Mutations in a minibinder designed against the protein-lysine N-methyltransferase EFM4

The binder covered a surface of EFM4, a protein-lysine N-methyltransferase from Pezizales, made up largely of loops, with hydrophobic patches lying among charged and polar side chains. The starting design was a 63-residue minibinder that laid two helices across this surface. All structures and outcomes were model predictions, and experiments might show different effects on binding.

Target sequence (possibly one domain of the protein): MCPTLRSHDLSAEESLLEPPIPNQSSNSKSPLSPSPPIHPFSVTNRPKKKKSWDETYTLESQNFNADPANEGHVWFSESDAELRILSFLRRIAPEARSFLDIGTGNGHLLFEIVEEGSWDGGLFVGVDYSDGAVALARSIAKGRGVEEGKVAFWVADILALGDGEVEAEEWVPRGGFDVCLDKGTFDAISLGDGRLPDGRRVYEGYAERVVRVMKRGGGLLVVTSCNWTEEELKGKMLASEGMVFANEGIELEYHGRIEYPSFSFGGQKGQTISSVCFRRK

Starting binder sequence: MSKEEKQEHYALIIKHSAMINELLKFLKSGKASKEEIKFYLKAIKQFTFAIETIIAFLLKSLS

This is the structural model for those sequences.
Amino acid sequence: MCPTLRSHDLSAEESLLEPPIPNQSSNSKSPLSPSPPIHPFSVTNRPKKKKSWDETYTLESQNFNADPANEGHVWFSESDAELRILSFLRRIAPEARSFLDIGTGNGHLLFEIVEEGSWDGGLFVGVDYSDGAVALARSIAKGRGVEEGKVAFWVADILALGDGEVEAEEWVPRGGFDVCLDKGTFDAISLGDGRLPDGRRVYEGYAERVVRVMKRGGGLLVVTSCNWTEEELKGKMLASEGMVFANEGIELEYHGRIEYPSFSFGGQKGQTISSVCFRRK
Amino acid sequence: MSKEEKQEHYALIIKHSAMINELLKFLKSGKASKEEIKFYLKAIKQFTFAIETIIAFLLKSLS
């Protein structure tokens, strides 16, 4: 999870999040740390983490109501990730008509895609496990003057789709999404300690759940992470412990990457974040 | 949180800490341009936030 740190975002972090953020007491719920809460994602731990994130988004909604310029935290803003994601999508998915933002938080990435304008007339959906996140994103859409129906936000848990209920989900268009985006949500999922009903770790079920909402034969998934290298993301998305793709092939394939500034020390390169694009076969 | 999961969290913290250290070494060298200094300081802020988040998960696992 690479945090996005803007002074505007940090002004909202003194409240309900458990992790500390600069200028916060480590012995309290005051947050030196993450705001937009990384979504609760473990089915065995959901109520506790969901409640904590809802409290954080409640405070951010209060801050937004008091000052509409205070929209809350934007993940990865310090690395210009959203601008690079937009540039990448213009190049590789100019014809996309449907977008999903997984773990949308305050909705910022979707608002940037809509405001950029290359996909006018598209369907833009943000989902978040947290009721508070969805309420905040809807309030921000209204405050920004986003036309009703341009962007839709739903309370949904992408990890729960493993039960074969995709067709019952009102927010999934027929045939799935052209582009699915994950900016920091997989990082949070991979840090959780929950288990799937079959005993696997929650993150081991991520790719198989997301693929079910991706359009077959061309749907894209762009995962942005600060915890995992490009190779580690490929390993986790294309093959993971306990998953077997051999007889039917891998449901996802590598499709591309987003380049970020790098630095070199002793012949090794480092990057602040990674973005890897996968395509559903 | 299992012993193996805690070790994974520690490994991520070590990775981020090493990145911060390397960025600080470059900054201390005096070779960075003004634009590079700004970029690297922002990167250090991002890695610091990531470490704090991982520690929060670890601390919560002790409750």

Variant 1. E8K and H16E altered the binder's first helix, where Glu8 formed a salt bridge with target Arg201 and His16 hydrogen-bonded to target Asn227. When both were introduced, the predicted verdict for binding was a large impairment. No reliable pose emerged, so the new contacts were unknown. Lysine may have been repelled by Arg201, and glutamate may have replaced histidine poorly, but the effects could not be separated.

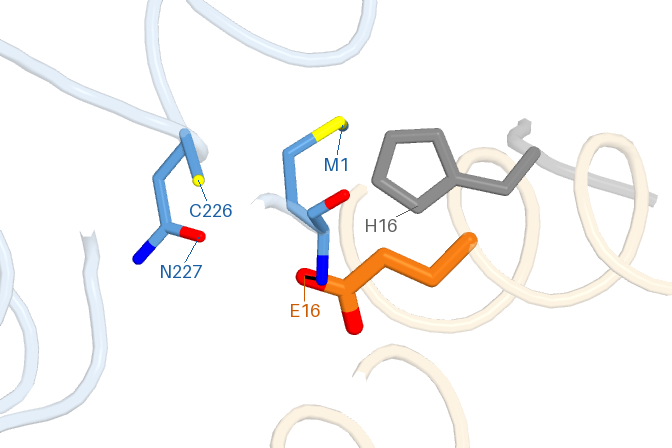
H16E near target Cys226 and Asn227, with the old side chain gray, the new one orange and target residues blue. Each close-up shows one of several predicted models, with close polar atoms joined by dashes; a bond that most other predictions lack is treated as absent in the text.

Variant 2. K45E reversed the charge of Lys45, a second-helix residue that only grazed target Glu78. The mutation probably left the binder holding the target about as tightly, by prediction, and was not kept. Glu45 found no lasting partner. As the pose shifted, binder Met19 gained contact with target Phe265 and binder Phe26 lost it. The lysine had apparently contributed little.

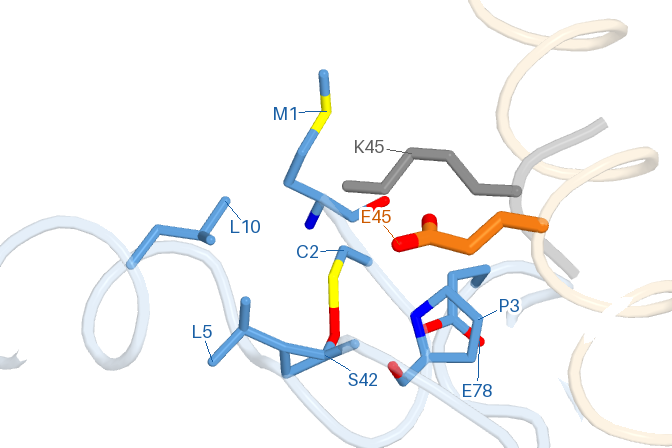
K45E with target Pro3, Leu5 and Glu78.

Variant 3. E8S shortened the salt-bridge partner of target Arg201, and E52D shortened Glu52, which had no stable target contact. With both applied, predicted binding was reduced, and the pose was too uncertain to read. Serine cannot form a salt bridge, so this second setback involving Glu8 suggested that its charge mattered, although neither variant changed it alone.

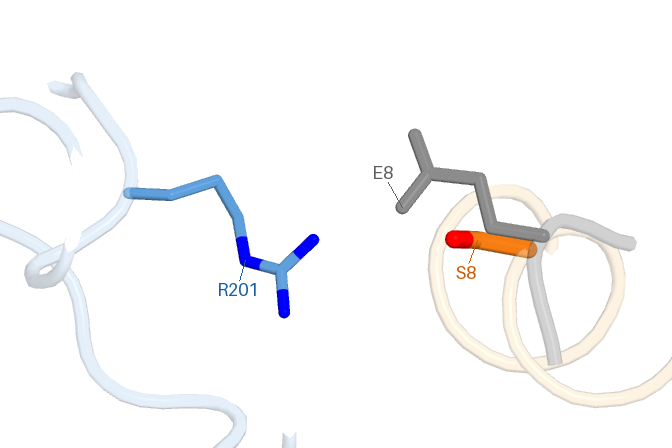
E8S with target Arg201.

Variant 4. H16Q on its own replaced the histidine that hydrogen-bonded to target Asn227. The computed verdict for binding was impairment. Gln16 still made that hydrogen bond in a shifted pose, so the contacts did not explain the loss. The ring's shape or rigidity may have mattered.

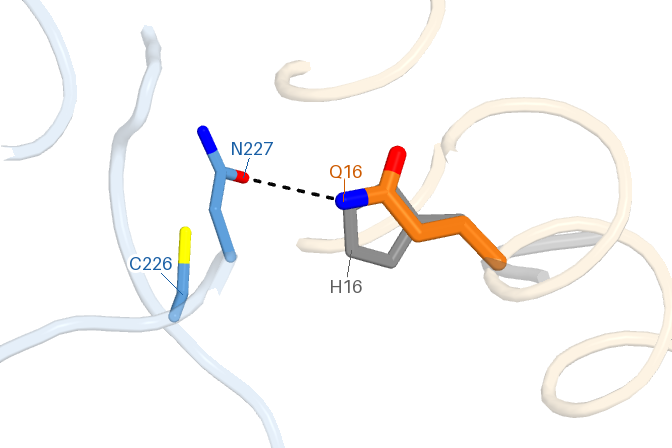
H16Q with target Cys226 and Asn227.

Variant 5. E5K replaced Glu5, which formed salt bridges with target Arg195 and Arg201, and F39L replaced Phe39, which rested on target Pro261. The pair was predicted to leave binding about as tight, and the starting design remained the best so far. Lys5 hydrogen-bonded to the backbone of target Ser190 and Gly192 and lay against Leu191 and Asp193, but brought positive charge close to Arg201. Leu39 touched target Pro261 and Phe263, and binder Ser2 gained hydrogen bonds to target Asp193. These gains may have offset the lost salt bridges.

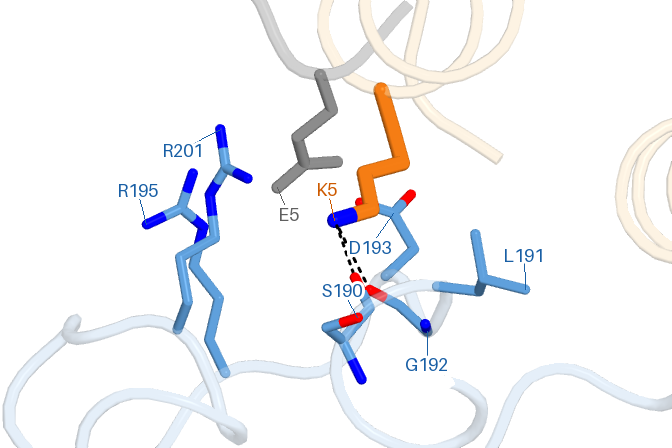
E5K with target Ser190, Gly192, Asp193, Arg195 and Arg201.

Variant 6. K15F put an aromatic ring in place of Lys15, which hydrogen-bonded to the backbone of target Asn227 and formed a salt bridge with Glu232. With it applied, modelled binding was reduced. Phe15 made no persistent contact, probably because an uncharged ring with no hydrogen-bond donor could serve neither partner.

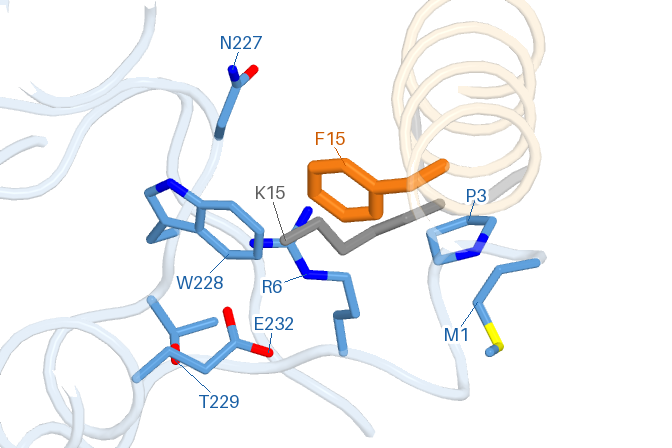
K15F with target Asn227, Trp228, Thr229 and Glu232.

Variant 7. K45R and K60A altered the second helix, where Lys45 brushed target Glu78 and Lys60 had no regular partner. When they were introduced, the predicted verdict was a large improvement, and this became the best design so far. Arg45 lay against Glu78 and formed a salt bridge with it, while Ala60 lightly touched target Lys48 and Lys49. In the shifted pose, binder Met19 took over from Phe26 on target Phe265, and binder Phe39 reached target Ser262. Arginine's longer reach may have secured a pairing that lysine missed, and alanine may have relieved repulsion from the target lysines. Neither mutation was tested alone.

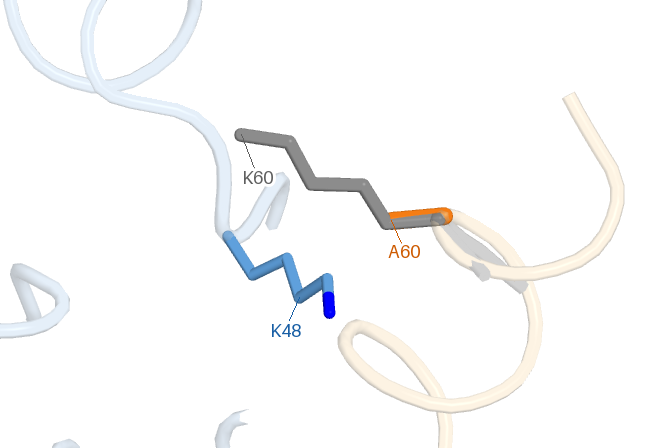
K60A with target Lys48, the old binder being superimposed on the new pose.

Variant 8. Q46Y enlarged Gln46, which sat against target Phe76 and Thr272. It was predicted to leave the binder attached far less tightly than the best design so far. Tyr46 lay instead against target Pro3 and Cys226, and binder Arg45 no longer packed against target Glu78. The ring was probably too bulky for the glutamine's site.

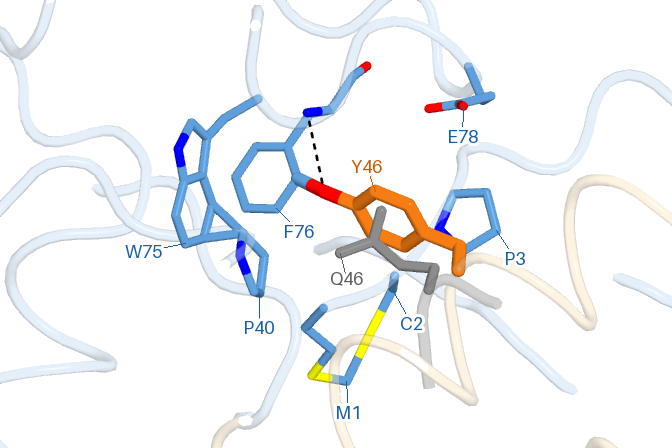
Q46Y with target Pro3, Trp75, Phe76 and Glu78.

Variant 9. E5T replaced Glu5, which touched target Asp193 and paired with Arg195 and Arg201, while F26L replaced Phe26, by then without a steady contact. With both applied, predicted binding was enhanced, and they were carried forward. Thr5 hydrogen-bonded to target Asp193, as did binder Ser2, and binder Glu4 formed a salt bridge with target Arg195. Leu26 settled against target Phe263. As in variant 5, losing Glu5 coincided with Ser2 engaging Asp193, perhaps because a neighboring negative charge had gone. The leucine could equally have produced the gain.

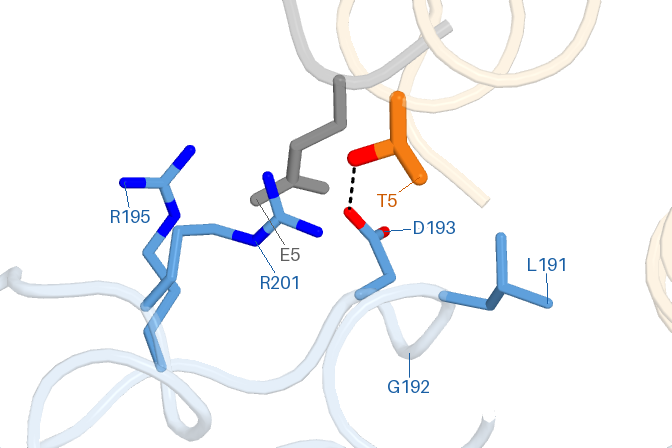
E5T with target Asp193, Arg195 and Arg201.

Variant 10. L23I changed a leucine resting on target Phe263, and F57L changed a phenylalanine touching target Leu16, Lys49, Ala188 and Leu191. The computed verdict for the pair was impaired binding. Ile23 stayed on Phe263, whereas Leu57 retained only Leu191. The smaller side chain probably covered this patch less well, though the isoleucine may also have contributed.

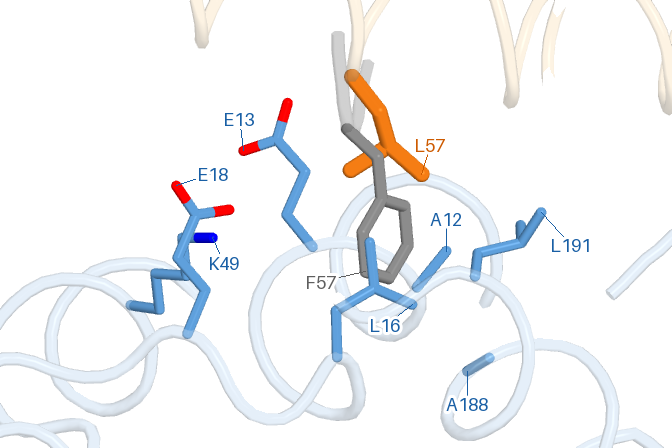
F57L with target Leu16, Lys49, Ala188 and Leu191.

Variant 11. K15R kept the positive charge at the position that engaged target Glu232 and the Asn227 backbone. This single mutation was expected to leave the binder holding the target more tightly, and it joined the best design so far. Arg15 had the same partners in a shifted pose, so the contacts alone did not account for the gain. Its guanidinium group may have bridged them with better geometry, consistent with the need for a charged donor suggested by K15F.

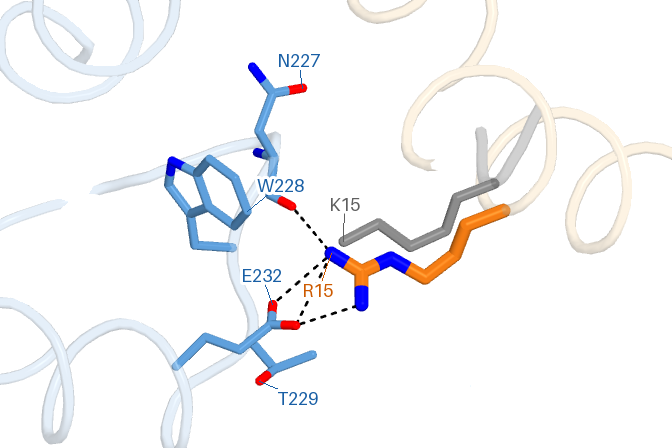
K15R with target Asn227, Trp228, Thr229 and Glu232.

Variant 12. L26E and F39Y added polarity where Leu26 touched target Phe263 and Phe39 spanned target Pro261, Ser262 and Phe263. With both applied, modelled binding was reduced. Glu26 had no stable contact and Tyr39 kept only Pro261. Binder Thr5 gained a hydrogen bond to target Arg201, while binder Gln46 lost target Ile273. Thinner hydrophobic cover of Phe263 was a likely cause, and both mutations shared in it.

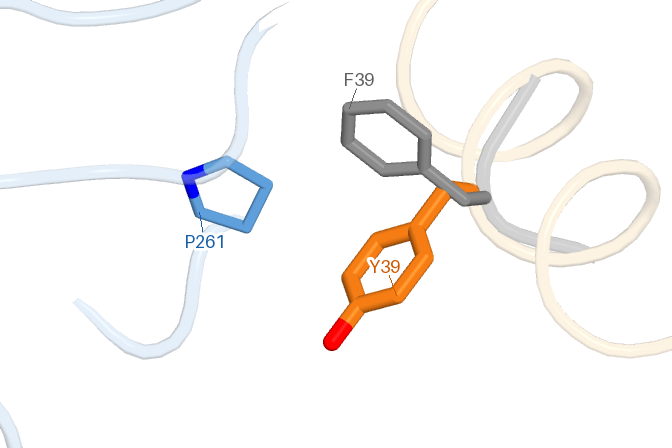
F39Y with target Pro261, the old binder being superimposed on the new pose.

Variant 13. L23H replaced the leucine on target Phe263, and A50F enlarged an alanine in faint contact with target Cys226 and Asn227. When they were introduced, the predicted verdict was a large impairment. His23 still touched Phe263, and Phe50 pressed against target Phe76, Cys226 and Ile273. However, binder Gln46 lost target Thr272 and Ile273, and binder Phe39 lost target Ser262. The added ring may have crowded the second helix out of place, and histidine may have suited Phe263 less well than leucine.

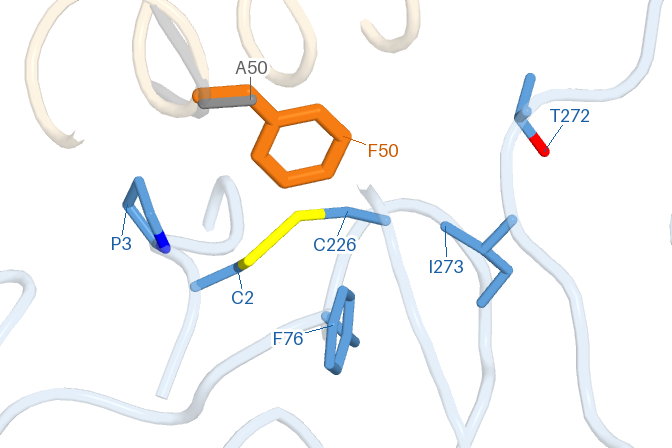
A50F with target Phe76, Cys226, Thr272 and Ile273, the old binder being superimposed on the new pose.

Variant 14. F39K and Q46E placed charges where Phe39 covered target Pro261 to Phe263 and Gln46 touched target Phe76, Thr272 and Ile273. The pair was predicted to leave the binder attached less tightly. Lys39 only skimmed the phenylalanine's former partners. Glu46 hydrogen-bonded to target Ser79 and Thr272 but lay against the like-charged Glu78, and binder Met19 and Leu26 both lost target Phe263. The new hydrogen bonds apparently did not compensate for the lost hydrophobic contact.

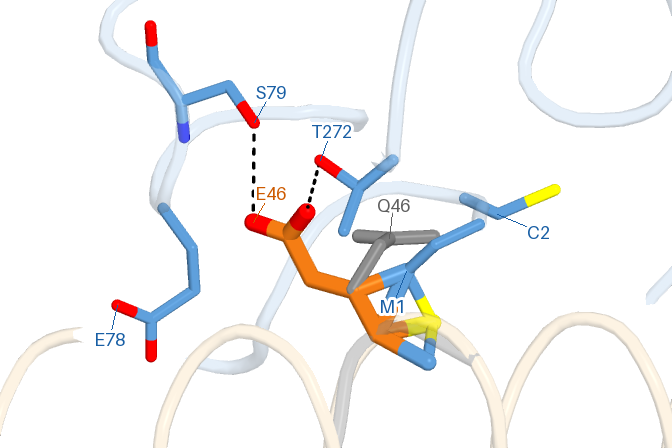
Q46E with target Glu78, Ser79 and Thr272, the old binder being superimposed on the new pose.

The best design overall was variant 11, carrying E5T, K15R, F26L, K45R and K60A. It was predicted to bind far better than the starting design, and its interface was modelled with confidence.

Final binder sequence: MSKETKQEHYALIIRHSAMINELLKLLKSGKASKEEIKFYLKAIRQFTFAIETIIAFLLASLS

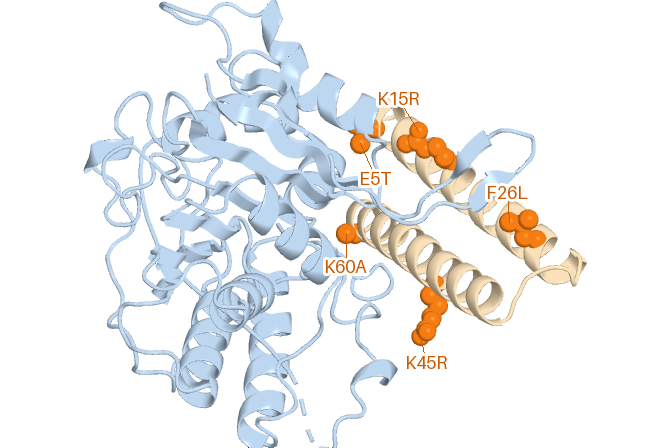
The final complex, with the target pale blue, the binder pale orange and side chains that differ from the start as orange spheres.

The predictions favored hydrophobic cover of target Phe263 and its neighbors, supplied by binder Met19, Leu23, Leu26, Phe39, Tyr40 and Phe47. Binder Phe57 and Ile54 covered a second patch around target Leu191. Among the polar positions, they favored arginine at binder position 15 for target Glu232 and the Asn227 backbone, and histidine at 16 for Asn227; both preferences rested on single mutations. Paired mutations supported, less directly, Glu8 opposite target Arg201, Arg45 opposite target Glu78, a small hydroxyl side chain at 5 beside target Asp193, and alanine at 60 near the target lysines. They disfavored aromatic rings at binder positions 15 and 46 and, on the evidence of pairs, bulk at 50, a smaller side chain at 57, a charge at 46, and added polarity at 23, 26 or 39.